Side-chain substitutions in a minibinder against an Acidipropionibacterium HTH asnC-type domain-containing protein

The binder covers a surface made up of one face of a helix, the neighboring strands and a loop near the C-terminal end of the target, an HTH asnC-type domain-containing protein from Acidipropionibacterium. This surface combines hydrophobic side chains, accessible backbone groups and several charged residues. The binder is an 86-residue minibinder that meets it with two helices.

Target sequence: MARGEGLDSADRRLLAALAADGRAKLSALAQTTGMCVSTVQNRVRKLEEAGVIAGYRALVDPAAVGRPISAFVEIYAEPDDEDGVPEILEGIEEVTACWSVAGEATHLVKISVADAQALDHVLSRIRAAVRTRTRITMVLRTHFERSAAATTPDQ

Starting binder sequence: SNLTLPELQRLKRRLKRIFDGQFKAMVDLHDRFRDAMDKIEAGTAGNIDELKVLAASLKRQMARVNRGMNRTLDQLAETYDAIAAA

Here is the predicted structure of the unmutated complex.
């Protein structure tokens, strides 16, 4: 099943509820959606198996874990190195997101770091692996971040 | 490169010290910007216009530091490349 196709209104409401509270109990989801608990459980499992629910994660404040500074990093990889960038970055704890992008940069990366040494080490690992230029842009303030599913209107 | 390996290692250490100083300056500016913005958004300050002027100034300073950090990172990348080739 292609993602997004075949989702009915009940699935969309369930996804919105879970996007808002990933710790919601099945009984609470059942109550808010008007389905019985066994139906909710089955639908959630099917959404997970189909990859519509990609996973569950705690949202952690980076400052609380000693990484108070976030930045975006633009990576300008050579064409031959481009495909290897995500694999290298996935092994780096400070890297929290990596996208291939359409522009002069080949990838956009989000990092959270404790200090200058950590930032330099992250960038050095990138450059050693892919012989690239980088540009950093410090995040001044996060106004909001949310899942696209949390904003899907109910039909 | 025209620099010997010991000279490149010294340059690397100097650039790392510069970068560390730039990062520390950025952290200080970031903390002061967050404090000003939190007060503006809370709406409890009696000096909101002054805070807006301060926040704008801090943002400009952070932009300057960010550009300097990128210049230092470019120099570090060149230095790392030269060390690897030596």
């Amino acid at each position: 099943m292609a993602r997004g196709e075949g989702l009915d209104s009940a699935d969309r409401r369930l996804l919105a509820a879970l996007a808002a509270d990933g710790r919601a109990k099945l009984s609470a989801l059942a109550q808010t959606t008007g389905m019985c608990v066994s139906t909710v459980q089955n639908r959630v499992r099917k959404l997970e198996e189909a990859g519509v629910i990609a996973g569950y994660r705690a949202l952690v404040d980076p400052a609380a874990v000693g990484r108070p500074i976030s930045a975006f990093v633009e990576i300008y990889a050579e064409p031959d190195d481009e495909d290897g960038v995500p694999e290298i970055l996935e092994g780096i704890e400070e890297v929290t997101a990596c996208w291939s992008v359409a522009g002069e940069a080949t990838h956009l990366v989000k990092i959270s770091v404790a200090d200058a040494q950590a930032l330099d080490h992250v960038l050095s690992r990138i450059r050693a692996a892919v012989r690239t230029r980088t540009r950093i842009t410090m995040v001044l303030r996060t106004h909001f971040e949310r899942s696209a599913a949390a904003t899907t209107p109910d039909q | 490169s025209n620099l010997t390996l010991p000279e490149l290692q010294r340059l690397k250490r100097r650039l790392k010290r510069i970068f560390d100083g730039q990062f520390k300056a950025m952290v200080d500016l970031h903390d002061r910007f967050r404090d000003a913005m939190d007060k503006i958004e809370a709406g409890t300050a009696g000096n909101i216009d002054e805070l807006k002027v301060l926040a704008a100034s801090l943002k400009r300073q952070m932009a300057r530091v960010n550009r300097g950090m990128n210049r230092t990172l470019d120099q570090l990348a060149e230095t790392y490349d030269a060390i690897a080739a030596a």

In the starting model, binder helix 1 places Phe19 and Phe23 against target Ala116 and Leu119, then runs toward Leu140 and Arg141 in the target loop. Binder helix 2 follows the target strand from Met138 to Arg135 and reaches Leu123 and Arg127 on the target helix. All structures and binding outcomes here are computed predictions, not measurements. Each candidate is made from and compared with the reference, the best design up to that point, which is initially the starting binder.

(1) Asn70Glu, in binder helix 2, is predicted to weaken binding greatly. In the reference, Asn70 lies against target Arg135 and hydrogen bonds to the backbone of target Ile136. The candidate cannot be placed reliably on the target, so its contacts are unknown. One plausible explanation is that glutamate, being longer, charged and without the amide's donor group, cannot pair with the strand in the same way. Asn70 is retained.

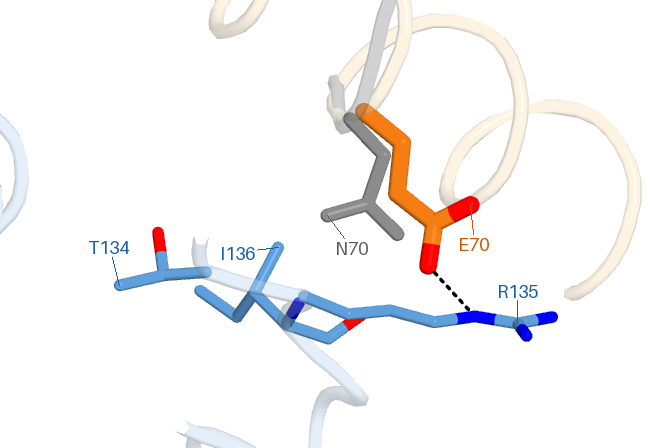
Close-up of Asn70Glu, with the old side chain in gray, the new one in orange, and target Thr134, Arg135 and Ile136 in blue. Here and below, any dashes link polar atoms that lie close in one sampled model; the description keeps to bonds found in a majority of the models.

(2) Arg34Asn, in binder helix 1, is predicted to strengthen binding. The arginine only grazes target Arg141, whereas the asparagine hydrogen bonds to that residue and to the backbone of target Leu140. The gain probably comes from replacing a positive charge next to a target arginine with a neutral group that can both donate and accept hydrogen bonds. This candidate becomes the reference.

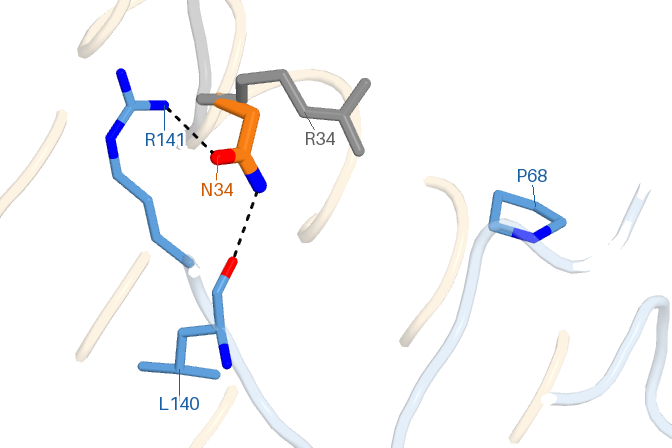
Arg34Asn is shown with target Pro68, Leu140 and Arg141.

(3) Glu41Lys, in binder helix 1, leaves predicted affinity about the same. Glu41 forms a salt bridge with target Arg141, while the lysine makes only marginal contact with it. Tolerance of a charge reversal suggests that this bridge contributes little, as is common for ion pairs near solvent. The reference keeps Glu41.

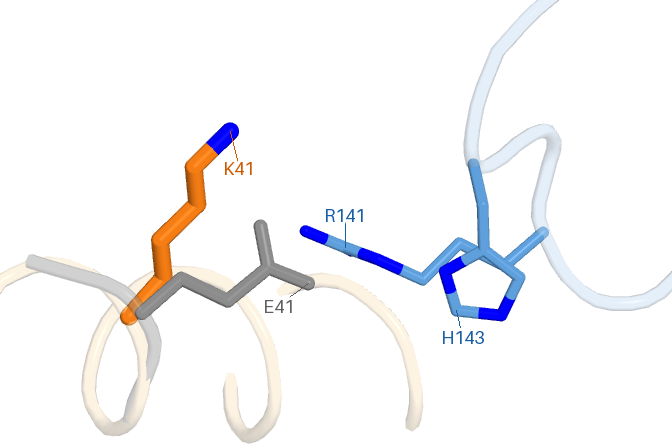
Glu41Lys is shown with target Arg141 and His143.

(4) Asn34Tyr, in binder helix 1, is computed to be highly unfavorable. Asn34 hydrogen bonds to target Arg141 and the backbone of target Leu140, and with tyrosine in its place the model yields no trustworthy bound arrangement. The rigid aromatic ring may be too large to sit against this loop, although no contacts are available to confirm that. Asn34 stays.

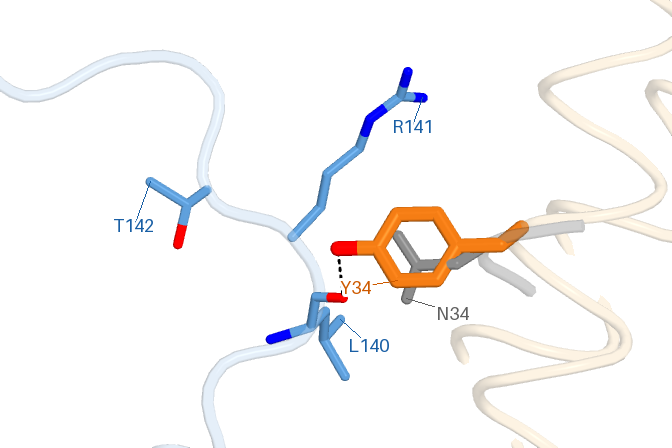
Asn34Tyr is shown with target Leu140, Arg141 and Thr142.

(5) Met37Gln, in binder helix 1, is predicted to be harmless but brings no gain. Both side chains rest against target Arg141, which suggests that a polar residue of similar length can supply this contact. Elsewhere, binder Phe23 gains contact with target Met138, and binder Met69 loses contact with target Ile136. The substitution is not carried forward.

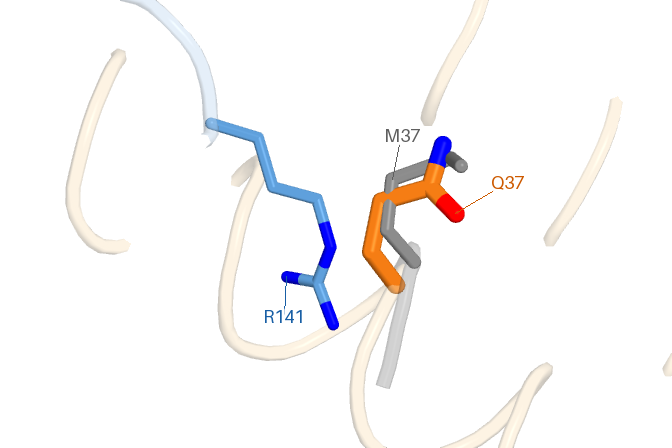
Met37Gln is shown with target Arg141.

(6) With His30Phe, in binder helix 1, predicted affinity is essentially unchanged. His30 touches target Ile69 and Leu140, and phenylalanine keeps only the Leu140 contact. The salt bridge from binder Lys16 to target Asp120 also disappears, as do the contacts of binder Phe23 with target Val113 and binder Val27 with target Ile69. Either ring appears adequate beside Leu140, but the contacts do not explain why these losses cost so little. His30 is retained.

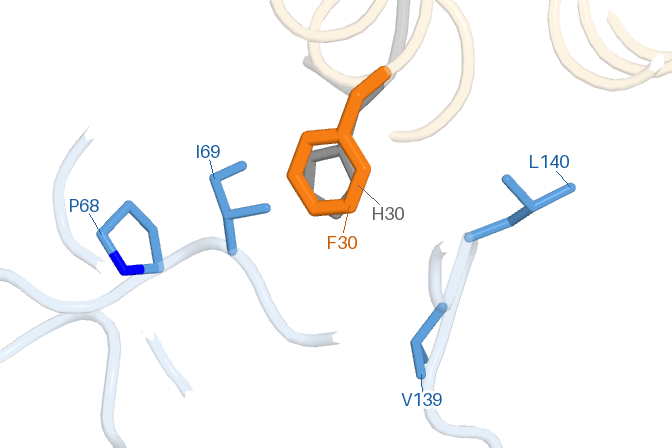
His30Phe is shown with target Pro68, Ile69, Val139 and Leu140.

(7) Tyr80Trp, near the end of binder helix 2, is computed to be neutral. In the current reference the tyrosine lies against target Arg127, and tryptophan does the same, while binder Met69 loses contact with target Ile136. Aromatic faces commonly associate with arginine, and the larger ring seems to offer no advantage here. The reference keeps Tyr80.

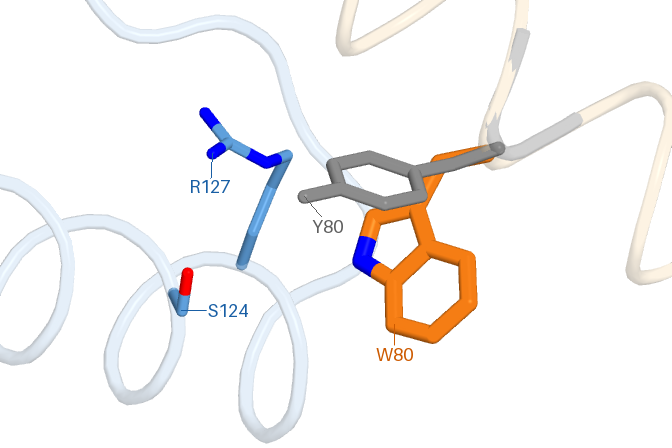
Tyr80Trp is shown with target Ser124 and Arg127.

(8) The candidate carrying Met62Ala, in binder helix 2, is expected to be a stronger binder. Alanine preserves the contact that methionine makes with target Leu140, and binder Phe23 and Met69 both gain contact with target Met138. A smaller side chain may let the two helices settle more closely onto the target strand. This candidate becomes the reference, which now carries Asn34 and Ala62.

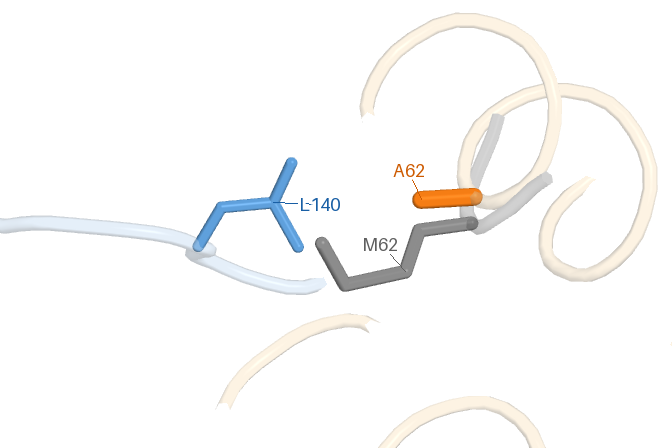
Met62Ala is shown with target Leu140.

(9) Thr4Ser, in the binder's N-terminal loop, has no appreciable effect on predicted affinity. Neither residue makes a persistent contact with the target, so removing a methyl group here presumably leaves the interface undisturbed. Thr4 stays.

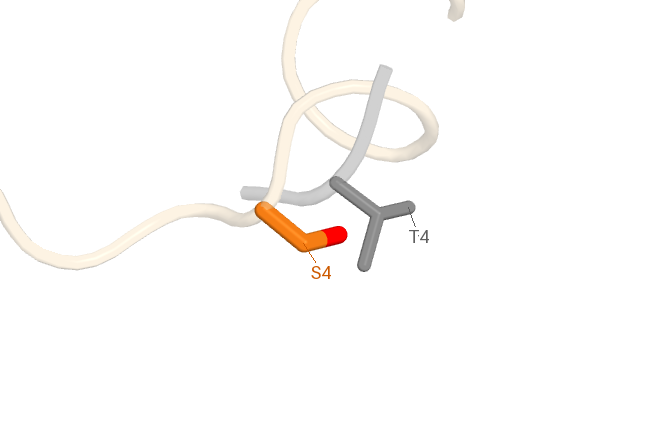
Thr4Ser is shown, with no target residue close enough to be drawn.

(10) Arg64Glu, in binder helix 2, is predicted to be neither helpful nor harmful. Although this helix supplies much of the interface, neither arginine nor glutamate at this position engages the target consistently. That probably accounts for the tolerance of a reversed charge. The reference is unchanged.

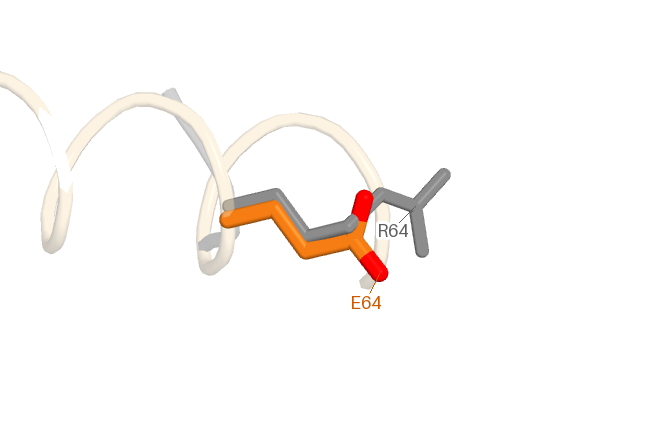
Arg64Glu is shown, with no target residue within drawing distance.

(11) Asn34Gln, in binder helix 1, gives about the same predicted affinity as the reference. Asn34 lies against target Arg141, makes hydrogen bonds with it, including through backbone, and also bonds to the backbone of target Leu140. Glutamine keeps the packing and side-chain hydrogen bonding with Arg141 but loses the backbone bonds, and binder His30 loses its own bond to the Leu140 backbone. Taken with the arginine and tyrosine results, this suggests that what matters is a modestly sized neutral amide that engages Arg141. Asn34 is retained.

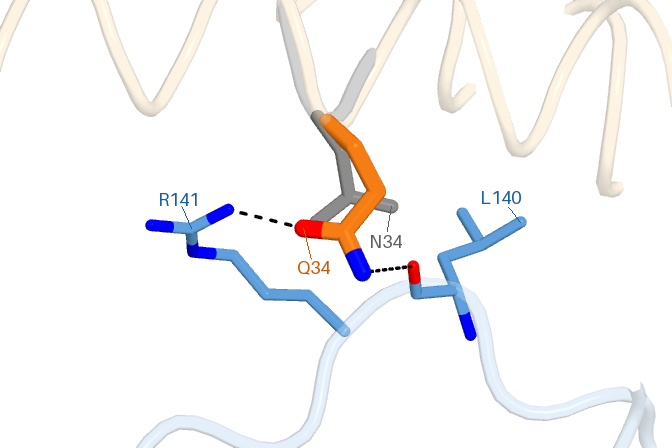
Asn34Gln is shown with target Leu140 and Arg141.

(12) Asp20Thr, in binder helix 1, is computed to make little difference. Aspartate scarcely reaches Ala116 on the target helix, whereas threonine sits against it, and binder Met69 loses contact with target Ile136. The added contact may be too small to matter, or may be offset by the loss. The substitution is not carried forward.

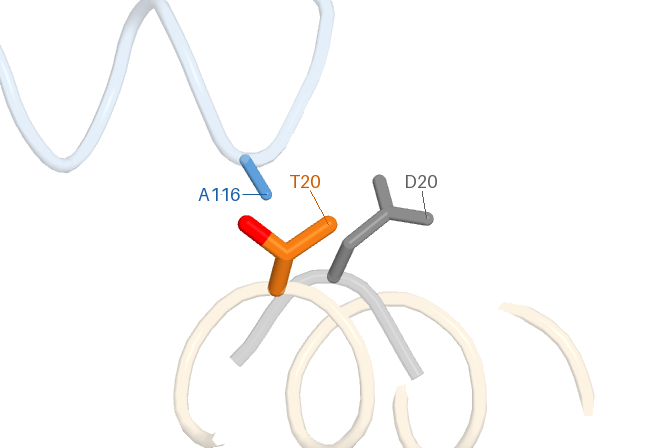
Asp20Thr is shown with target Ala116.

(13) Phe33Gly, in binder helix 1, is predicted to be harmless, with the candidate about level with the reference. The phenylalanine ring lies against target Leu140 and Arg141, while glycine makes no lasting contact, and binder Lys59 also loses touch with Leu140. The contacts do not explain this tolerance, particularly as glycine tends to destabilize helices. The reference keeps Phe33.

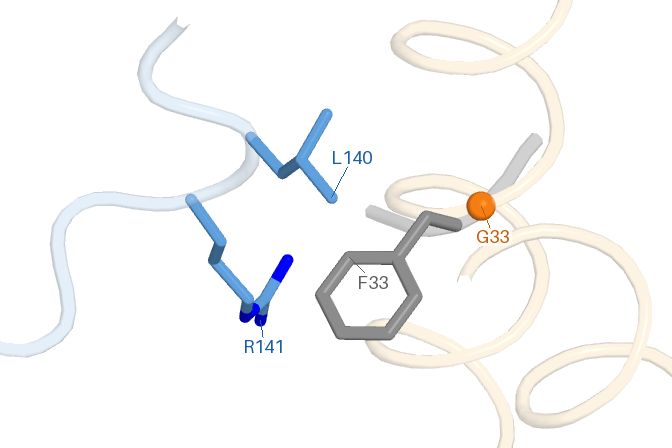
Phe33Gly is shown with target Leu140 and Arg141.

(14) With Ala62Leu, in binder helix 2, predicted affinity decreases. Leucine touches target Leu140 as alanine does, but binder Phe23 and Met69 lose contact with target Met138, and binder Phe33 loses contact with target Arg141. The Met138 contacts are the same ones that appear when alanine replaces methionine. Both larger residues therefore seem to hold neighboring parts of the binder away from the target. Ala62 stays.

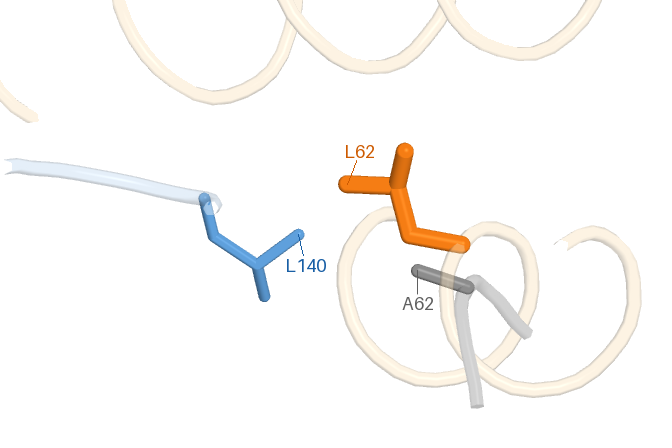
Ala62Leu is shown with target Leu140.

(15) Asn66His, in binder helix 2, is predicted to weaken binding. Asn66 hydrogen bonds to the target backbone at both Ile136 and Met138. Histidine keeps the Ile136 bond and leans on target Thr137, but no longer bonds to Met138. Binder Phe23, Lys59 and Met69 also lose their respective contacts with target Val113, Leu140 and Met138. The compact amide probably matches the spacing of the strand's backbone groups better than the imidazole ring does. Asn66 is retained.

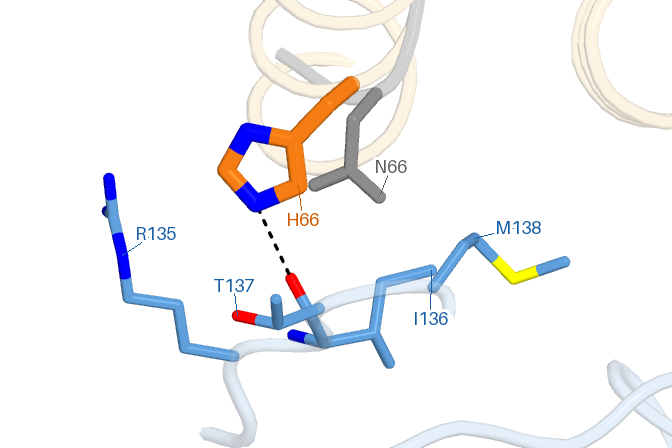
Asn66His is shown with target Arg135, Ile136, Thr137 and Met138.

(16) Met37Glu, in binder helix 1, leaves predicted affinity much as it is. Like methionine, glutamate rests against target Arg141, and it forms no salt bridge despite the complementary charge. Together with the glutamine result, this suggests that flexible side chains of similar length serve equally well here. The reference keeps Met37.

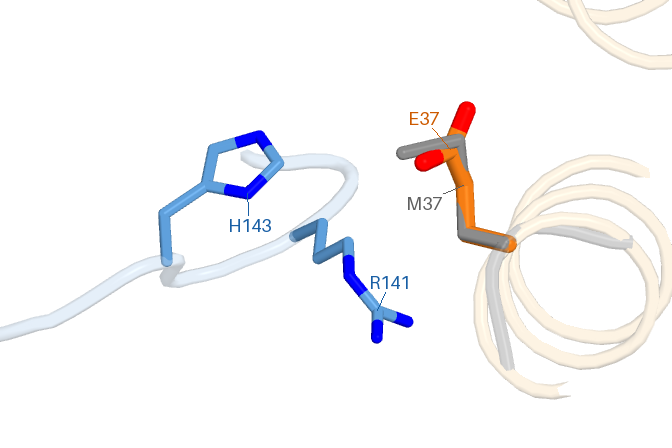
Met37Glu is shown with target Arg141 and His143.

(17) Phe19Leu, in binder helix 1, is computed to be favorable. Phenylalanine contacts target Ala116 and Leu119, whereas leucine contacts only Ala116. One helical turn away, binder Phe23 gains contact with target Ala114. The smaller hydrophobic residue may allow Phe23 to seat more fully, outweighing the direct contact that is lost. This candidate becomes the reference.

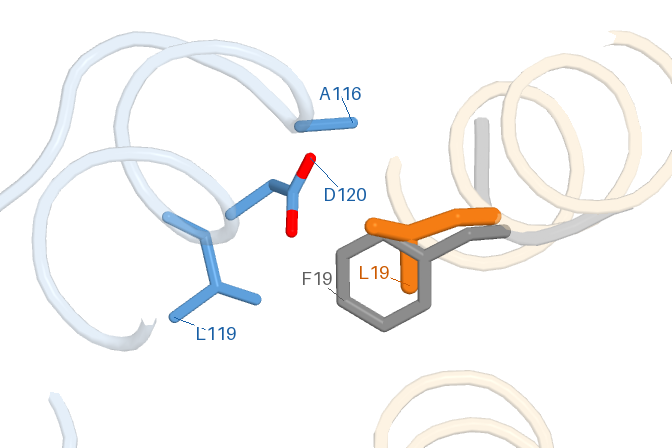
Phe19Leu is shown with target Ala116, Leu119 and Asp120.

The best design overall carries Phe19Leu, Arg34Asn and Met62Ala. It is expected to be a much stronger binder than the starting design, and its interface is predicted with confidence.

Final binder sequence: SNLTLPELQRLKRRLKRILDGQFKAMVDLHDRFNDAMDKIEAGTAGNIDELKVLAASLKRQAARVNRGMNRTLDQLAETYDAIAAA

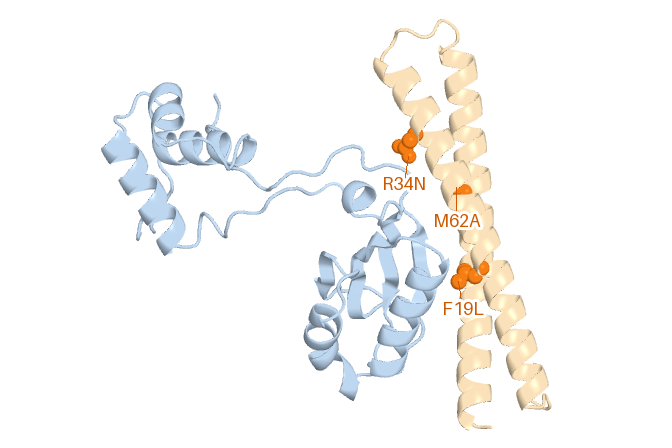
The whole final complex is shown with the target in pale blue, the binder in pale orange, and the side chains that differ from the start as orange spheres.

Against this target, the predictions favor neutral amides facing the strand and loop. Binder Asn66 and Asn70 hydrogen bond to the target backbone along Ile136 to Met138, and asparagine or glutamine at binder position 34 engages target Arg141. Beside these lies a hydrophobic patch, where binder Phe23 contacts target Ile69, Val113 through Ala116, Leu119 and Met138, and binder Met26, Met69 and Leu73 together cover target Leu123, Ile136 and Met138. These hydrophobic binder residues are not varied, so their importance is inferred from the modelled contacts alone.

The predictions also favor modest size on either side of that patch, with alanine at binder position 62 against target Leu140 and leucine over phenylalanine at binder position 19 against target Ala116. In the binder, they disfavor methionine or leucine at 62, arginine at 34 and histidine at 66, and most strongly tyrosine at 34 and glutamate at 70. The single substitutions tried at binder positions 4, 20, 30, 33, 37, 41, 64 and 80 make little predicted difference, even though several of these positions touch the target. Overall, the predictions favor well-placed amide hydrogen bonds and an uncrowded hydrophobic fit over added bulk or charge.